The target is a HEPN domain-containing protein from Lachnospiraceae, and the sequence used here may be a single domain of it. Its binding site combines helices and loops, with a basic patch on one side, an acidic loop on the other, and hydrophobic side chains and exposed backbone between them.

Target sequence: MALETYLDFAENDYKFFMINYRNHVIANAMGAAAQGICEKYMKHLISEYMNPETKEELAKKQATLRTHSLNRLSKYIMNDMEMPIPEETRAAMGIIDGFYFSTRYPGDDSIEINEEDLRHCEKAISGCRDFTMEYVKKKEKERTIHESRSKRDSRQQR

Starting design, a minibinder of 94 residues: SKFKKGNYSPAELRQIKLAGAKVRQLIIEAGGKLSEEDIKDIADVLKKDFGKDADALIDVLREAAKKNKELREYLEKYEDDLLKAIKKVVEESQ

The structures and binding effects described here may be plausible, but all are computed and none is measured.

The binder's first helix spans the site. Its R14 pairs with target D117, L18 lies against target F99 and I111, and E29 reaches target T67, H68 and R72. The second helix presents acidic residues to target R72 and K75, while K67 on the third touches target D108. Each round makes one or more replacements in the reference, the best design so far, and is ranked against it.

The first round tries Q25M, and the design ranks about the same. Binder Q25 rests against target F101 from the first helix. Methionine keeps that contact and adds target H68, while binder R14 loses its contact with target I111. The more hydrophobic side chain brings no net gain, and the starting design remains the reference.

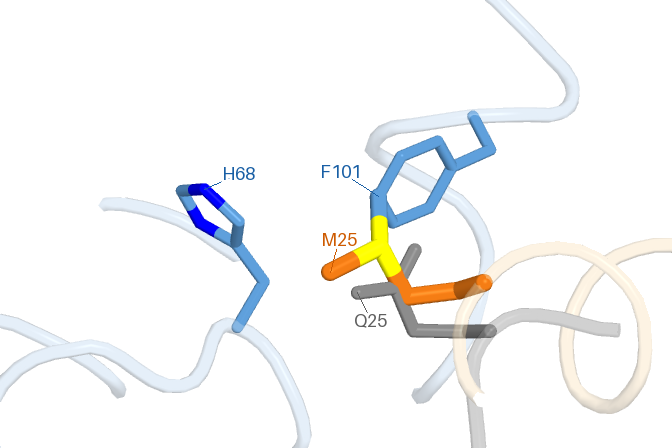
Q25M beside target H68 and F101, with the old side chain in gray, the new one in orange and target residues in blue. In every panel, a dashed line is a polar contact in that particular model; a bond that most other predictions lack is treated as absent in the text.

With Q25N+I28V+K87R, the design ranks better and becomes the reference. Asparagine is one methylene shorter than glutamine but still meets target F101. Binder positions 28 and 87 have no steady contact with the target before or after. The contacts therefore do not explain the gain, and no single replacement can take the credit.

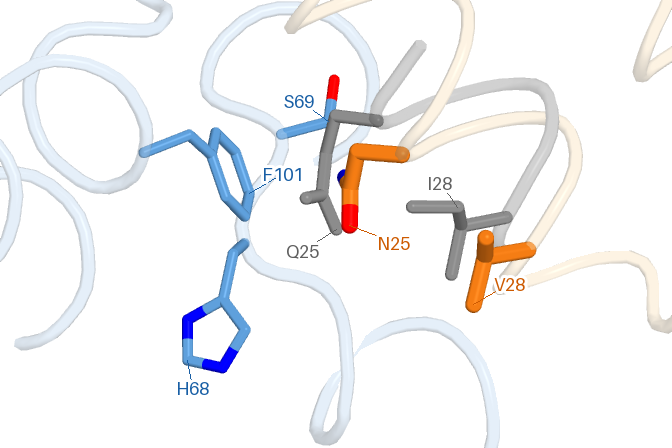
Q25N and I28V with target H68, S69 and F101.

D41W ranks far worse. In the reference, D41 on the binder's second helix forms salt bridges with target R72 and K75. With tryptophan there, the binder can no longer be placed reliably on the target. A bulky, neutral ring cannot reproduce the charge pairing and may also crowd the basic patch.

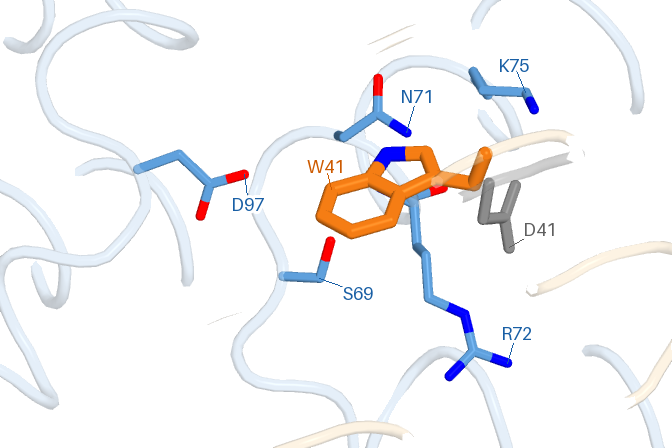
D41W, laid onto the earlier design's pose, near target N71, R72 and K75.

The combination A21R+N25E+A43V ranks far worse, leaving the binding mode uncertain. Before the change, binder A21 touches target D109 and N25 touches target F101, whereas A43 has no steady partner. Two charges arrive on the contacting face of the first helix, a plausible source of trouble, though this round cannot separate the three replacements.

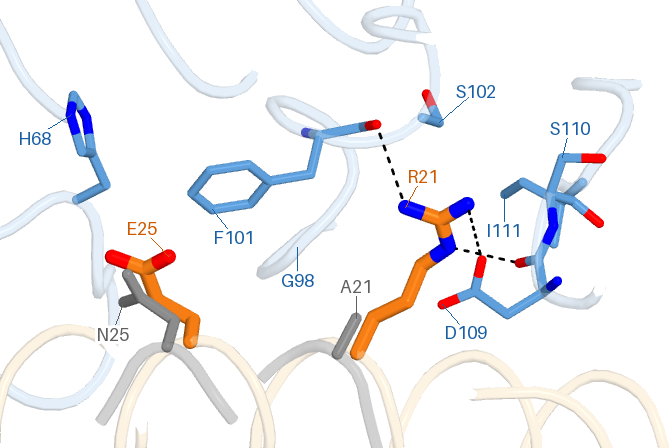
A21R and N25E among target H68, F101, S102 and D109.

R24V+D44Y+K67H leaves the rank essentially unchanged. Binder position 24 gives up its salt bridge to target D109, and position 44 trades one with target K75 for a contact with N71. Binder H67 stays against target D108 and gains a backbone-to-backbone hydrogen bond with D109, to which binder N68 now also bonds. Binder K17 shifts its hydrogen bond from the backbone of target S110 to that of D108, while A21 loses its contact with target D109 and K22 its bond to target G94. Gains and losses may offset one another, and the reference stays.

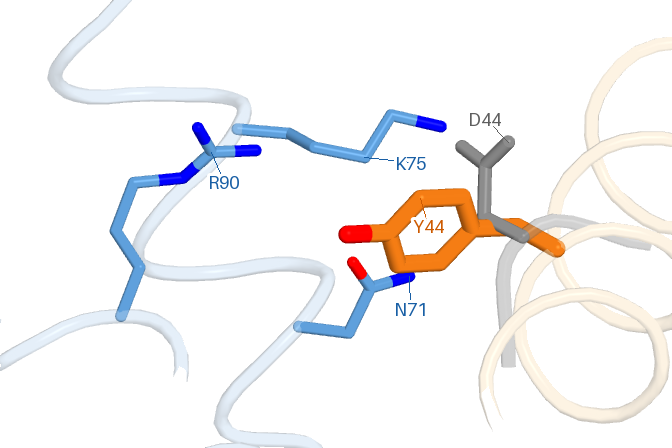
D44Y near target N71, K75 and R90.

On its own, A21R ranks far worse. The alanine sits against target D109, so an arginine might seem a natural charge partner, yet the model finds no dependable arrangement for the complex. The likely reason is a lack of room for a long side chain. This replacement alone is enough to produce a setback like that of the fourth round.

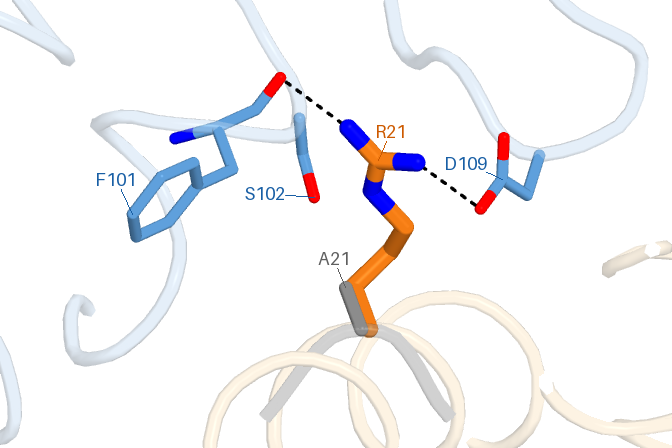
A21R next to target F101, S102 and D109.

The next round, K17R+A21F+K48R, ranks worse. Binder R17 keeps the lysine's hydrogen bond to the backbone of target S110 but lies against I111 instead of D108 and D109. F21 touches target S102 as well as D109, and position 48 loses its faint contact with target R90 and G94. Elsewhere, binder K67 gains a contact with target D109, but E37 loses a salt bridge to target K60 and V45 parts from target N71. The result fits a preference for a small residue at position 21, without isolating it.

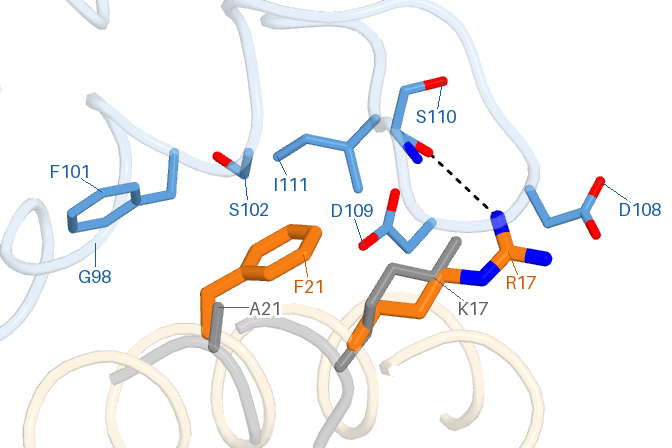
A21F and K17R with target F101, S102, D108, D109, S110 and I111.

K48Y also ranks worse. The lysine, on the binder's second helix, only grazes target R90 and G94, and tyrosine makes no lasting contact. Like arginine, it fails to keep the lysine's light hold, though so small a difference explains the result only weakly.

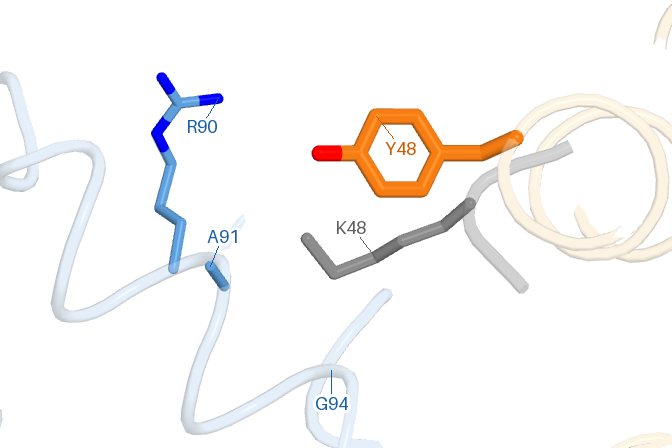
K48Y near target R90, A91 and G94.

After E29S, the design ranks far worse. The binder's glutamate lies against target T67, hydrogen-bonds to it and to the backbone of H68, and forms a salt bridge with R72. Serine has neither the charge nor the reach for this network, which probably explains why the predicted docking becomes unreliable.

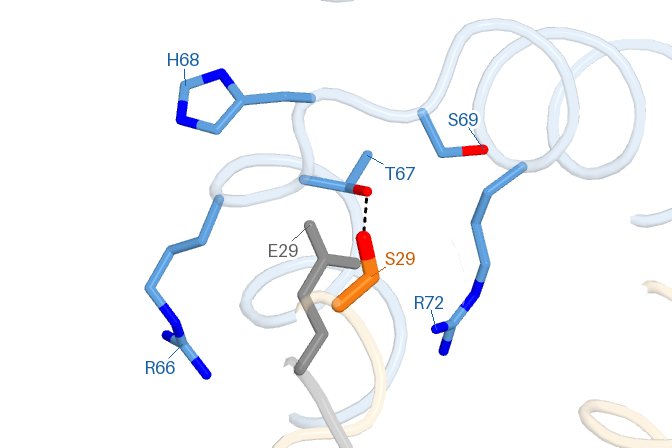
E29S facing target T67, H68, S69 and R72.

R14N ranks far worse, again without a trustworthy placement. Near the start of the first helix, the arginine rests on target I111, donates a hydrogen bond to the backbone of E112 and pairs with D117. Its long stem and charged tip appear to anchor this end of the binder, a task for which short, neutral asparagine is poorly suited.

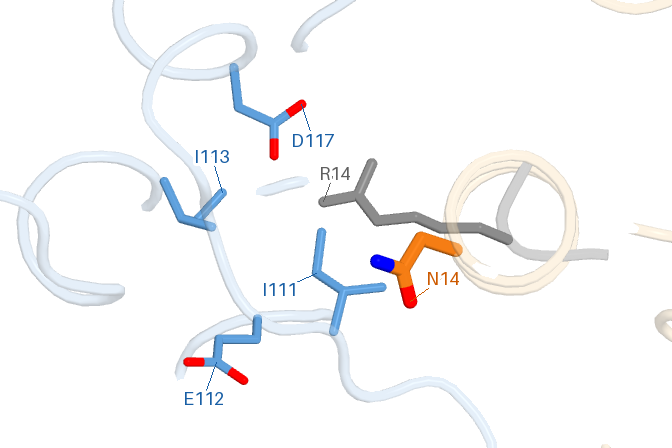
R14N with target I111, E112, I113 and D117.

R24A ranks better and is carried forward. The replacement removes a salt bridge to target D109, and alanine makes no steady contact of its own. However, D109 now forms a backbone-to-backbone hydrogen bond with binder K67 and a hydrogen bond with binder N68. Binder A21 loses its contact with D109, and K22 its bond to the backbone of target G94. Much the same rearrangement accompanies valine at position 24 in the fifth round, where other replacements are present and the rank is level. Removing the arginine may let the acidic loop settle against the end of the third helix. A salt bridge is worth keeping only if its partner has no better alternative.

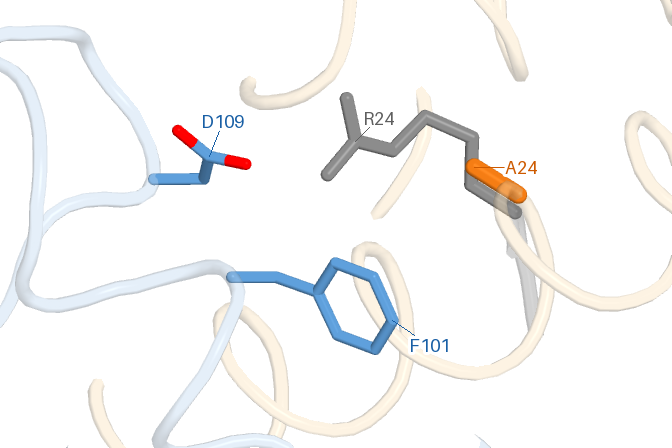
R24A beside target F101 and D109.

N25E by itself ranks far worse, and the binder's position becomes indeterminate. The asparagine lies against the ring of target F101. Glutamine and methionine both serve here in earlier designs, so length is an unlikely culprit. More probably, a carboxylate is costly to shield from water beside this aromatic surface.

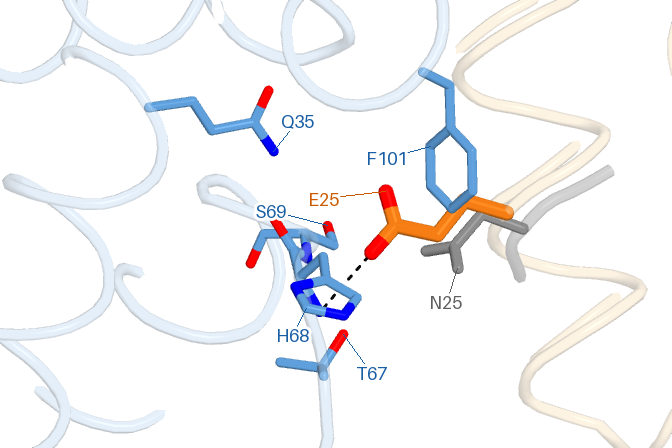
N25E near target T67, H68, S69 and F101.

With K22Q the design ranks far better and takes over as the reference. The lysine, midway along the first helix, touches target D97 and G98 without forming a salt bridge. Glutamine keeps those contacts and adds a hydrogen bond to the backbone of D97, while binder D44 gains one to target N71. A neutral amide seems to suit this exposed backbone better than a charge with no direct partner.

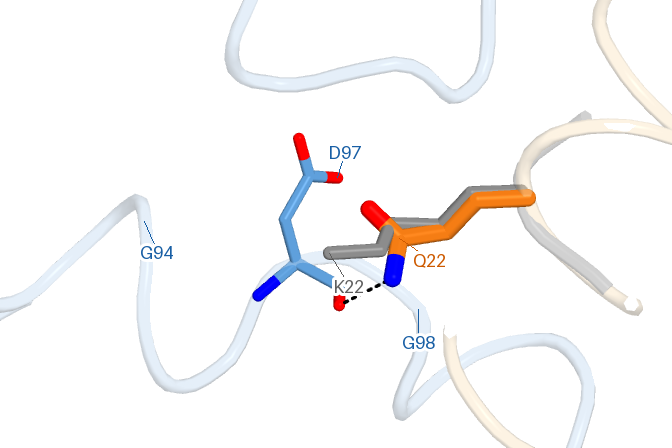
Q22 and the lysine it replaces in K22Q, with target G94, D97 and G98.

D41E ranks far worse. Aspartate pairs with both target R72 and K75, whereas glutamate keeps K75 and exchanges R72 for a hydrogen bond to N71. Binder D44 loses its own bond to N71, and K48 and K67 part from target G94 and D108, respectively. Binder F3 and K17 gain contacts with D108, but binder E63 also approaches it, bringing like charges together. One extra methylene apparently shifts the wider interface. Taken with D41W, this suggests that position 41 needs both the charge and the short reach of aspartate.

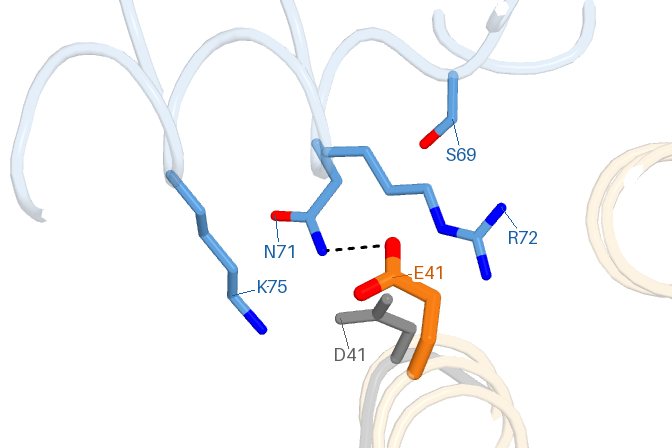
D41E among target S69, N71, R72 and K75.

The reverse exchange at another position, E29D, ranks far worse too. Aspartate still touches and hydrogen-bonds to target T67 but no longer reaches the backbone of H68 or the charge of R72. Binder L18 and Q22 lose contact with target G98, and D44 loses its bond to target N71. New contacts from binder F3 and K4 to target D108, including a salt bridge from K4, do not compensate. As with serine, the side chain seems too short.

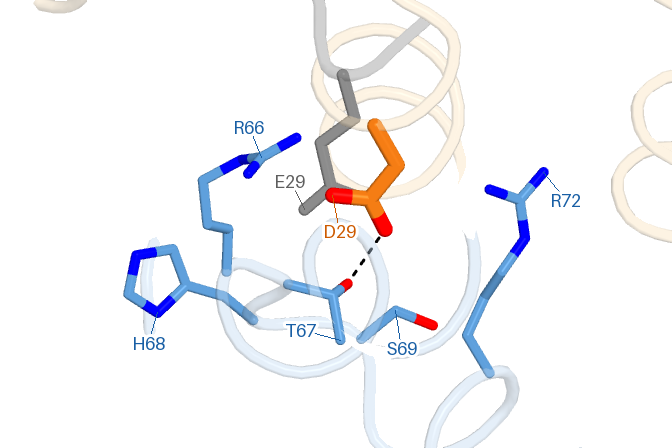
E29D facing target T67, H68, S69 and R72.

L18P ranks far worse. Proline touches the same target residues as leucine, G98, F99 and I111, but it offers less hydrophobic surface and lacks the backbone NH that a helix needs. Distortion of the first helix could explain why binder Q22 loses its hydrogen bond to target D97 and its contact with G98. Binder R14 gains a contact with target N114, while K67 leaves target D108 and the like-charged E63 moves against it.

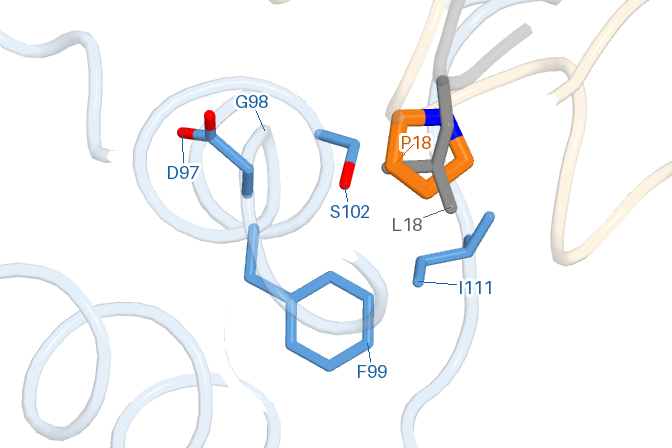
L18P against target G98, F99 and I111.

K66E makes no appreciable difference to the rank, and the reference is retained. On the binder's third helix, lysine and glutamate alike only brush target D108. The position is probably too peripheral for even a charge reversal to matter.

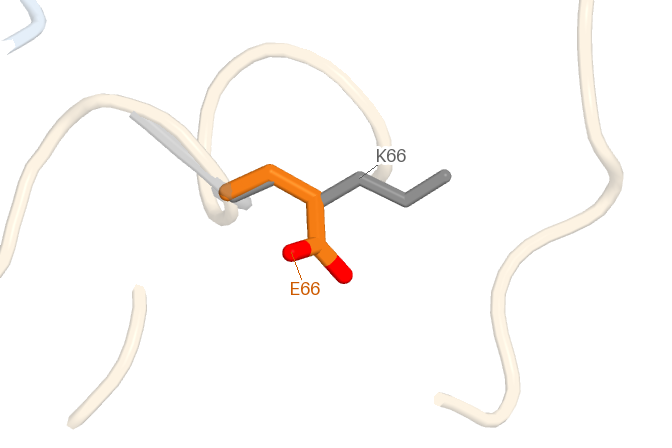
K66E, with no target residue close enough to be drawn.

The best design overall comes from the thirteenth round and carries K22Q+R24A+Q25N+I28V+K87R. It ranks far better than the start, and its interface is predicted with confidence.

Final design: SKFKKGNYSPAELRQIKLAGAQVANLIVEAGGKLSEEDIKDIADVLKKDFGKDADALIDVLREAAKKNKELREYLEKYEDDLLKAIRKVVEESQ

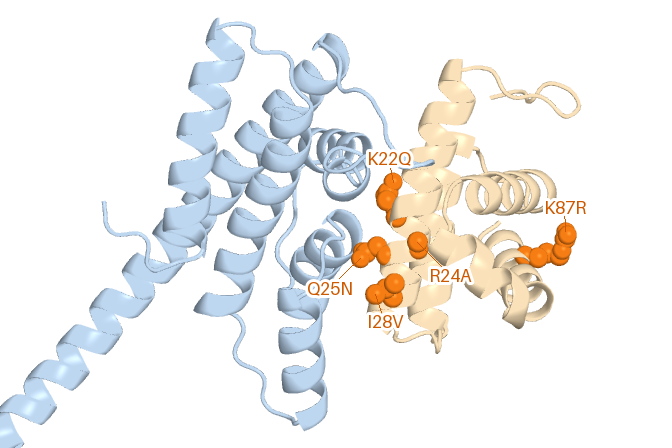
The final complex, with the target in pale blue, the binder in pale orange and side chains that differ from the start as orange spheres.

For this target, the predictions favor a first helix anchored at both ends, by R14 at target I111, E112 and D117, and by E29 at target T67, H68 and R72. Between them, they favor leucine at binder position 18 against target F99 and I111, a small residue at 21, glutamine at 22 for the backbone of target D97, and a neutral side chain at 25 against target F101. Alanine at 24 leaves target D109 available to binder K67 and N68. On the second helix, aspartate at 41 pairs with target R72 and K75, flanked by D38 and D44, and lysine at 48 meets target G94.

The predictions disfavor shortening either anchor, proline at 18, bulk at 21, negative charge at 25 and tyrosine at 48. They also distinguish sharply between the two acidic residues: position 29 calls for the length of glutamate, and position 41 for the compactness of aspartate.